Designing a minibinder against the UPF0231 protein VSAL_I2591

The target was the UPF0231 protein VSAL_I2591 from Aliivibrio salmonicida.

Target sequence: MDYEFKKNTLDGTYHANFSMGHEAMGRWLVEDVAKDTELLAELYKQIAAVKNTQDEWKLSGKVMTLVLTDQEVIVQENALFENSEEEFEEDIHIYDDECISVCGLEDFETMLQSWEAFIRRF

Starting binder sequence: QEEIDGVITFRGRADSPAERLQERLRRLLRRLGLRTRAALRFVRAIVRWFRRARKARRNGVELAAAQ

Computed backbone of the complex, before any changes:
Amino acid sequence: MDYEFKKNTLDGTYHANFSMGHEAMGRWLVEDVAKDTELLAELYKQIAAVKNTQDEWKLSGKVMTLVLTDQEVIVQENALFENSEEEFEEDIHIYDDECISVCGLEDFETMLQSWEAFIRRF
Amino acid sequence: QEEIDGVITFRGRADSPAERLQERLRRLLRRLGLRTRAALRFVRAIVRWFRRARKARRNGVELAAAQ
């Protein structure tokens, strides 16, 4: 998972570009996390809480939903997440694979630490 | 870590073996035109199993080393 964090120093806006399959992670990071240090602290707490357990922690944001488990972290568009619960048979449903990002818990923690360091410095 | 034309840029990487496996499998699905929920769930299950298997081996090595 490759990521590129940017700050436009003229208008103070942040942007994130993520490698193929992780586009949703970049959108979630900028839109739902941004500079929210209280959320970052909660995320670190929950990362530690799910390690080596069968527990799941879920955070519903504005347009994205985050799911933390010991094995994987999922970021998914809220509309896509809700569609998986519809009455219809969804196994053959075509979807935009840019709307879901999945990575390991350690990889997520590393990325999140890099984001925190970036927003604290710039 | 660099500023060009009023934009500060930081580049980072989380490149585990599980990430490389997922990238290859997702790229294969795109090449085959398999863009279904079932196909993605299959890739996710394989990669999750791989992460779990690797973690079990690391925990075993750490336990042995602690003796």

All structures and binding outcomes described here were computed predictions, and none was checked by experiment.

1. The first design combined p.Glu19Gln and p.Glu23Asp in the binder's first helix. Glu19 had hydrogen-bonded to target His22 but lay near the negative Asp107, while Glu23 had grazed target Met20. The modelled interface improved, and this became the best design so far. Gln19 rested against target Asp107 and bonded to the Gly104 backbone, and Asp23 bonded to target His22 and the Met1 backbone. Relief of charge repulsion and the added hydrogen bonds could both have contributed.

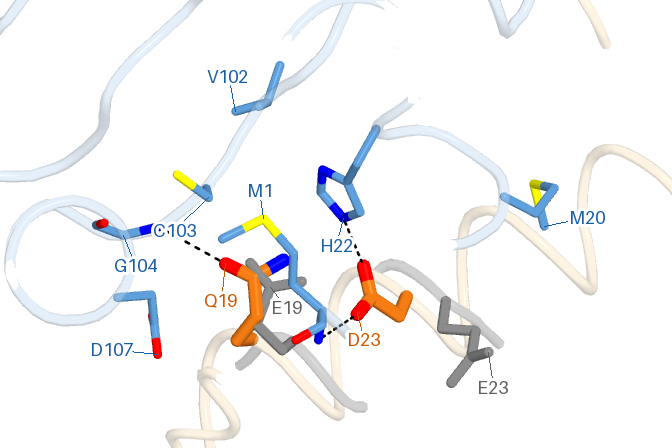
The substitutions p.Glu19Gln and p.Glu23Asp, with old side chains gray, new ones orange, and target residues including Met1, His22 and Asp107 blue. Each close-up shows one of several predicted models, with close polar atoms joined by dashes; the description keeps to bonds found in a majority of the models.

2. Next came p.Ser16Thr in a loop and p.Arg37Phe in the second helix. Ser16 had hydrogen-bonded to target Asp107, and Arg37 had lain against target His93. Predicted affinity was essentially unchanged, and neither substitution was kept. Thr16 retained the Asp107 bonds and Phe37 reached target Tyr95, but binder Gln19 lost its bond to target His22, perhaps offsetting the added packing.

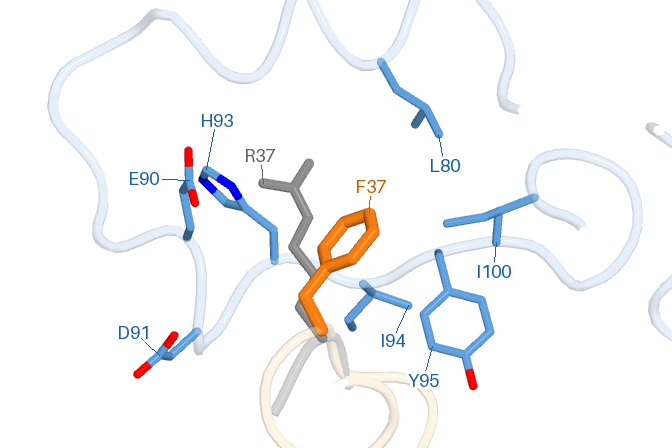
The substitution p.Arg37Phe among target Leu80, His93 and Tyr95.

3. This design paired p.Ile8Gln in the second strand with p.Arg26Ser in the first helix. Ile8 had touched target Thr9, Phe118 and Phe122, while Arg26 had formed a salt bridge with target Asp97 and bonded to the Gly21 and Ile100 backbones. The design scored about level and was set aside. Gln8 kept its backbone bond to target Lys7, whereas Ser26 made no lasting contact. Arg26 therefore seemed less important than its contacts suggested.

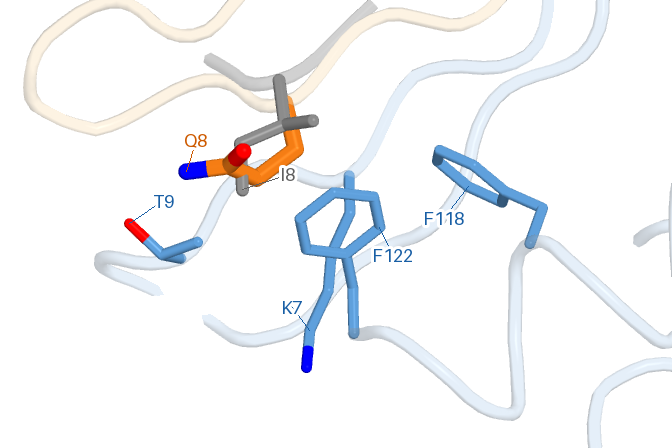
The substitution p.Ile8Gln beside target Lys7, Thr9, Phe118 and Phe122.

4. With p.Ile8Met and p.Arg51Leu, the residues replaced were the same strand isoleucine and a second-helix arginine that had bonded to the backbone of target Gln71. Predicted affinity was far lower, and the pair was discarded. The binder could not be placed reliably, leaving no contacts to interpret. Since position 8 had accepted glutamine, losing Arg51 was a plausible cause, although it was not tested alone.

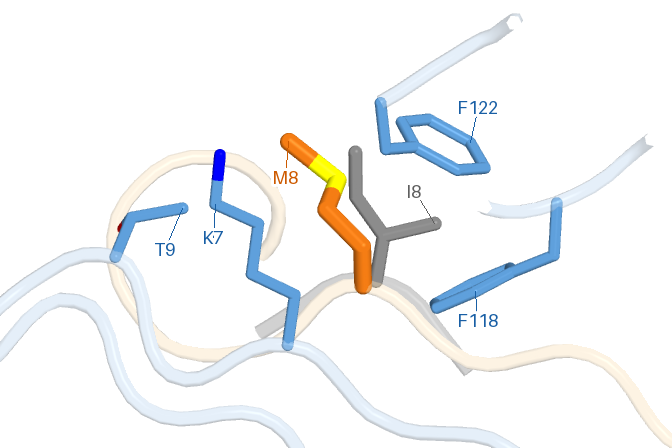
The substitution p.Ile8Met with target Lys7, Thr9, Phe118 and Phe122.

5. The substitutions p.Gly12Phe, in the second strand, and p.Arg35Phe, in the loop between the helices, altered residues whose backbones had paired with target Tyr3 and Tyr95, respectively. The design was far inferior by the score and was dropped. No dependable binding arrangement emerged. A bulky ring in place of glycine may have obstructed strand pairing, but the loop change could also have been responsible.

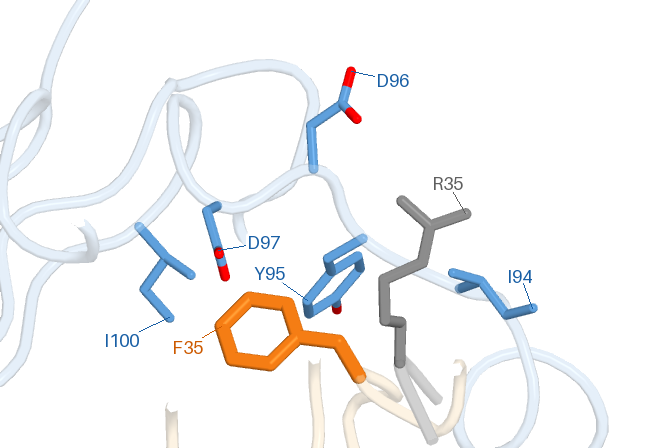
The substitution p.Arg35Phe near target Ile94, Tyr95 and Asp97.

6. Here p.Gly12Met accompanied p.Ala38Lys. Gly12 had paired with target Tyr3, and Ala38, in the second helix, with target Asp91. The modelled interface deteriorated sharply, so neither was retained. Met12 pressed against target Tyr3 and Ser114, while binder Phe10 lost its packing against target Phe5 and Ser114. Lys38 traded its backbone bond to Asp91 for a salt bridge. Together with design 5, this suggested little room at position 12, without isolating that effect.

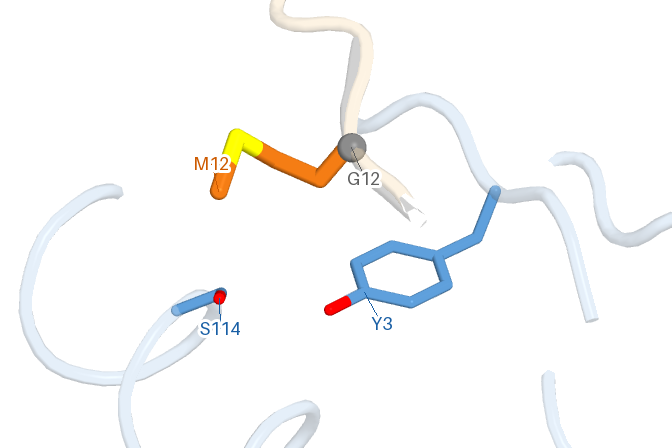
The substitution p.Gly12Met next to target Tyr3 and Ser114.

7. The next design carried p.Ile8Asp and p.Arg52Leu. Ile8 had sat against target Phe118 and Phe122, and Arg52, in the second helix, had only brushed target Gln71. Predicted affinity hardly moved, and the best design so far stood. Asp8 formed a salt bridge with target Arg121, and Leu52 leaned on Gln71. The new charge pair may have compensated for reduced hydrophobic contact.

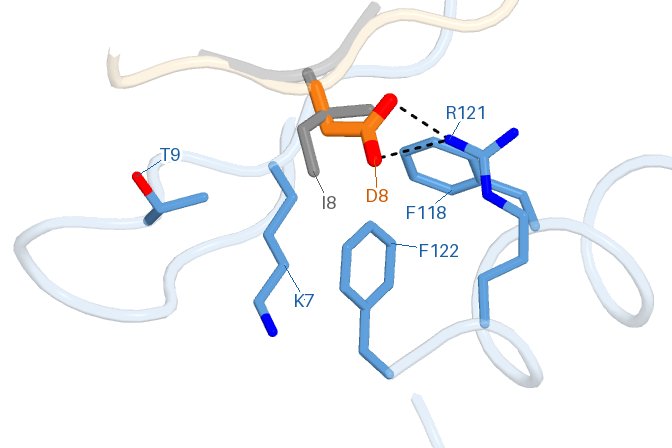
The substitution p.Ile8Asp with target Lys7, Arg121 and Phe122.

8. The substitutions p.Phe10Tyr, p.Arg26Met and p.Arg37Phe came together. Phe10, in the second strand, had contacted target Phe5, Ser114 and Phe118; Arg26 had engaged target Gly21, Asp97 and Ile100; and Arg37 had touched target His93. The result was comparable by the score and was not carried forward. Tyr10 preserved the old contacts, Met26 scarcely reached the target, and Phe37 met target Leu80 and Tyr95. Gains and losses may have balanced.

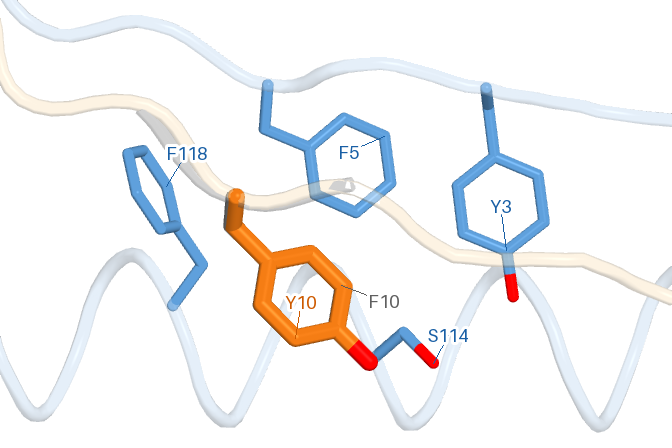
The substitution p.Phe10Tyr among target Tyr3, Phe5, Ser114 and Phe118.

9. This design introduced p.Arg13Leu and p.Gln19Arg. The strand residue Arg13 had formed a salt bridge with target Asp2, and Gln19 had fitted among target Met1, Cys103 and Asp107. The pair was expected to hurt binding severely and was rejected. The binder's position was too uncertain to show why. Arginine may have been too long for the site at position 19, or leucine poorly suited to the acidic Asp2.

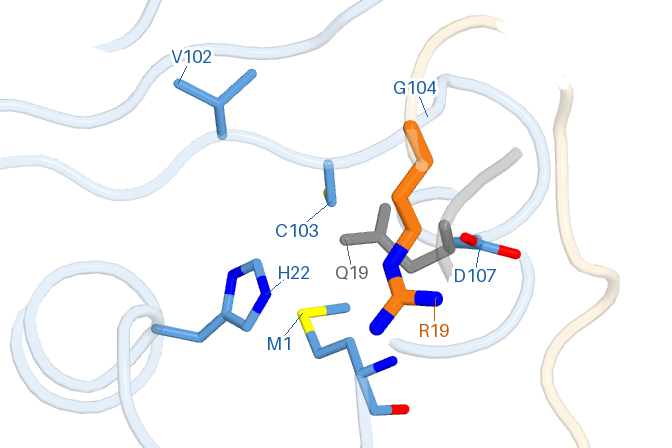
The substitution p.Gln19Arg with target Met1, His22, Cys103 and Asp107.

10. Another design combined p.Phe10Glu, p.Ser16Thr and p.Arg48Ala. Phe10 had rested on target Phe5, Ser114 and Phe118, Ser16 had bonded to target Asp107, and Arg48, in the second helix, had paired with target Glu72. Predicted affinity was slightly higher, making this the best design so far. Glu10 kept its backbone bond to Phe5 and gained a salt bridge with target Arg121, Thr16 added packing against Asp107, and Ala48 gave up the Glu72 bridge. The new interactions may have narrowly outweighed those lost.

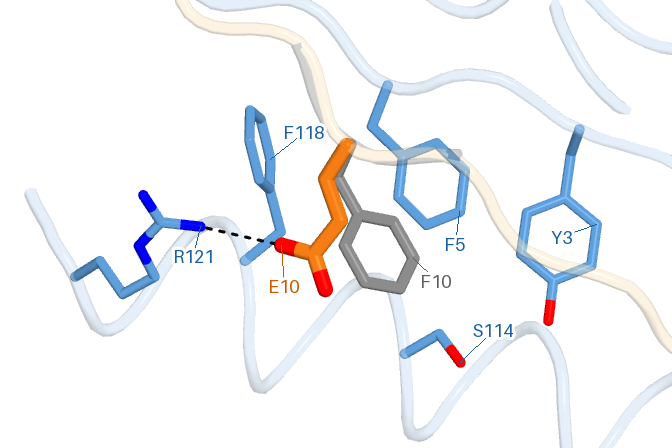
The substitution p.Phe10Glu beside target Phe5, Phe118 and Arg121.

11. The substitutions p.Gly6His and p.Arg11Tyr changed a loop residue bonded to target Thr9 and a strand residue salt-bridged to target Glu4. The modelled interface was of similar quality, and neither was adopted. His6 kept the backbone bonds and touched target Leu10, while Tyr11 hydrogen-bonded to Glu4. A positive charge at position 11 appeared dispensable.

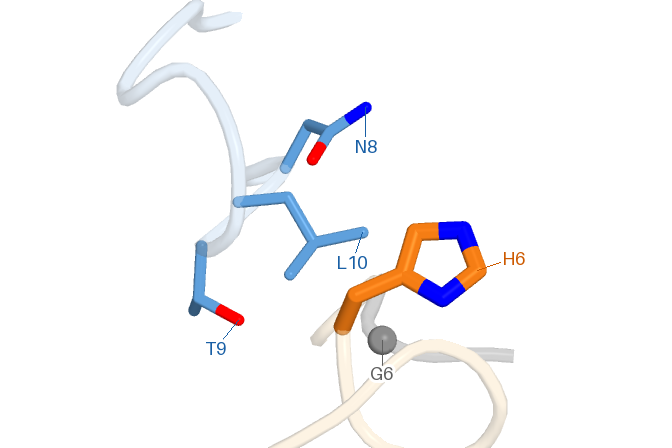
The substitution p.Gly6His alongside target Asn8, Thr9 and Leu10.

12. Together, p.Arg11Asn and p.Arg13Asn replaced the strand arginines that had paired with target Glu4 and Asp2. Predicted affinity stayed about the same, and the arginines were retained. Asn11 made only glancing contact, while Asn13 lay against Asp2 and bonded through its backbone to target Tyr3. The strand probably depended more on backbone pairing than on these salt bridges, which shifted suspicion in design 9 toward Arg19.

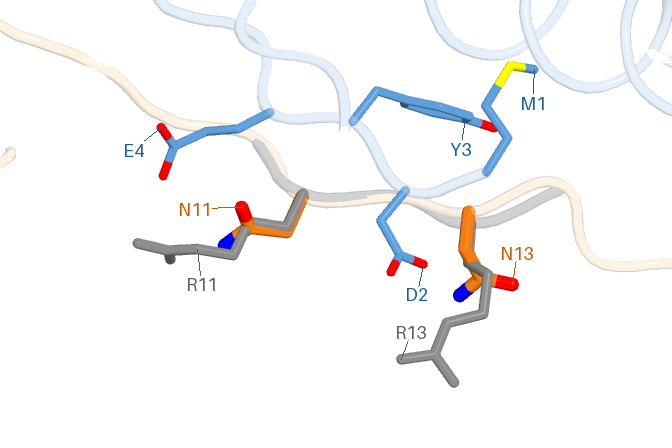
The substitutions p.Arg13Asn and p.Arg11Asn with target Asp2, Tyr3 and Glu4.

13. In this design, p.Arg26Met joined p.Leu40Phe. Arg26 had bonded to the backbones of target Gly21 and Ile100, and Leu40, in the second helix, had touched target Tyr95 and Ile100. The pair was expected neither to help nor to hurt and was left behind. Both new side chains contacted Tyr95, and Phe40 also reached target Val102. Hydrophobic packing may have stood in for the lost polar contacts.

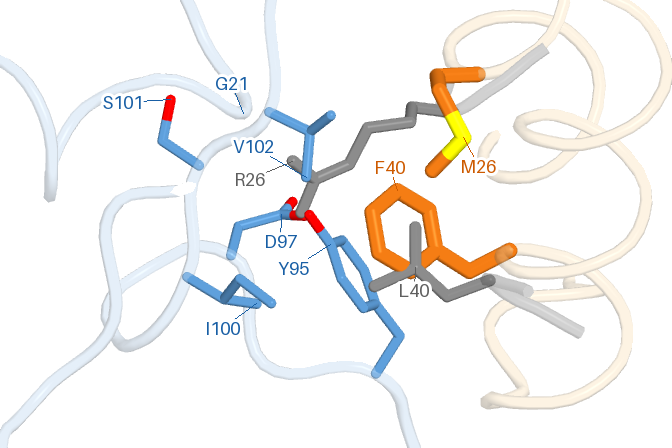
The substitutions p.Arg26Met and p.Leu40Phe near target Gly21, Tyr95, Ile100 and Val102.

14. The second helix then received p.Arg37Gln and p.Arg44Phe. Arg37 had bonded to the backbones of target Leu80 and His93, and Arg44 had formed a salt bridge with target Glu72. The design was inferior by the score and was not kept. Gln37 touched only target Tyr95, Phe44 touched only target Val102, and binder Glu10 lost its bridge to target Arg121. The missing polar interactions probably mattered, though neither substitution could be singled out.

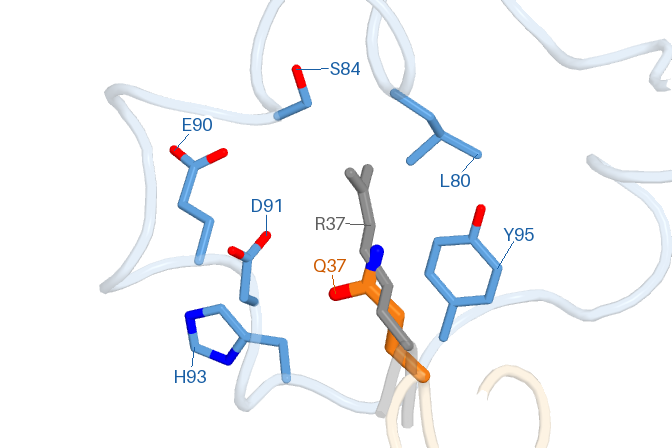
The substitution p.Arg37Gln among target Leu80, Glu90, His93 and Tyr95.

15. The substitution p.Gln1Pro, at the binder's amino terminus, was paired with p.Arg37Phe. Gln1 had hydrogen-bonded to target Arg121, and Arg37 had contacted target Leu80, Glu90 and His93. The modelled interface improved, giving a new best design so far. Pro1 rested on target Phe122, and Phe37 nestled among target Leu80, Glu90, His93 and Tyr95 with its backbone bond intact. Added nonpolar contact was a likely reason. Because designs 2 and 8 had contained Phe37 without gaining, the benefit may have depended on Pro1 or the surrounding sequence.

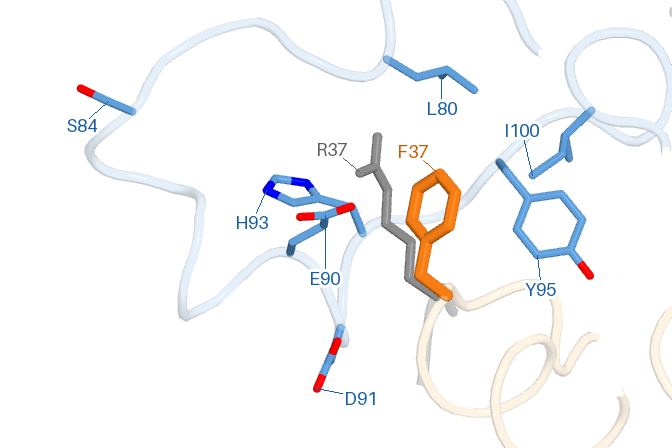
The substitution p.Arg37Phe with target Leu80, Glu90, His93 and Tyr95.

16. This design contained p.Glu10Leu and p.Ala64Pro. Glu10 had touched target Phe118 and paired with Arg121, whereas Ala64, near the end of the second helix, had no stable target contact. Predicted affinity was little changed, and neither was taken up. Leu10 kept the Phe118 contact and the backbone bond to target Phe5, and Pro64 stayed off the interface. The Arg121 salt bridge thus seemed optional.

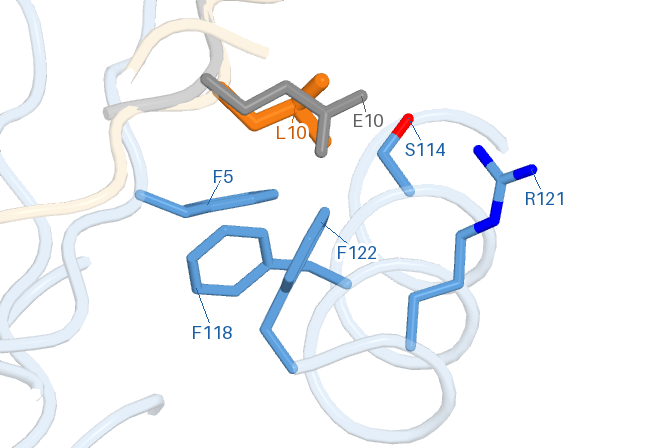
The substitution p.Glu10Leu beside target Phe5, Phe118 and Arg121.

The best design overall was design 15, which carried p.Gln1Pro, p.Phe10Glu, p.Ser16Thr, p.Glu19Gln, p.Glu23Asp, p.Arg37Phe and p.Arg48Ala. It was far superior to the starting binder by the score, and its interface was predicted with moderate confidence.

Final binder sequence: PEEIDGVITERGRADTPAQRLQDRLRRLLRRLGLRTFAALRFVRAIVAWFRRARKARRNGVELAAAQ

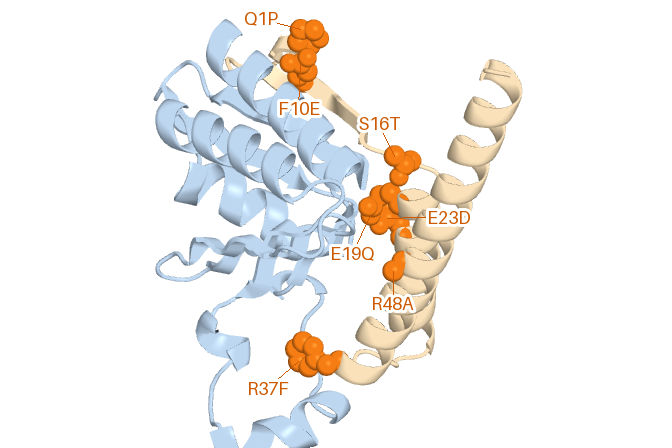
The whole final complex, with the target pale blue, the binder pale orange, and side chains that differ from the start shown as orange spheres.

The predictions favored a binder whose residues 6 to 14 paired, backbone to backbone, with the target's amino-terminal strand. Binder positions 8, 10, 11 and 13 each accepted more than one kind of side chain, but position 12 appeared to need glycine. Near target Asp107 and His22, the preferred binder combination was serine or threonine at 16, neutral glutamine at 19 and aspartate at 23. Binder Pro1 and Phe37 were favored together, supplying nonpolar contact with target Phe122 and the Leu80 and Tyr95 patch, while the backbones of binder residues 35, 37 and 38 held the target loop from Asp91 to Tyr95.

The predictions argued against bulk at binder position 12, arginine at 19, and hydrophobic replacements for Arg44 and Arg51, which faced target Glu72 and Gln71. Binder Met8, Leu13, Phe35, Gln37 and Lys38 also occurred only in designs with lower predicted affinity. Each of these cautions remained an inference, since no substitution was tried alone.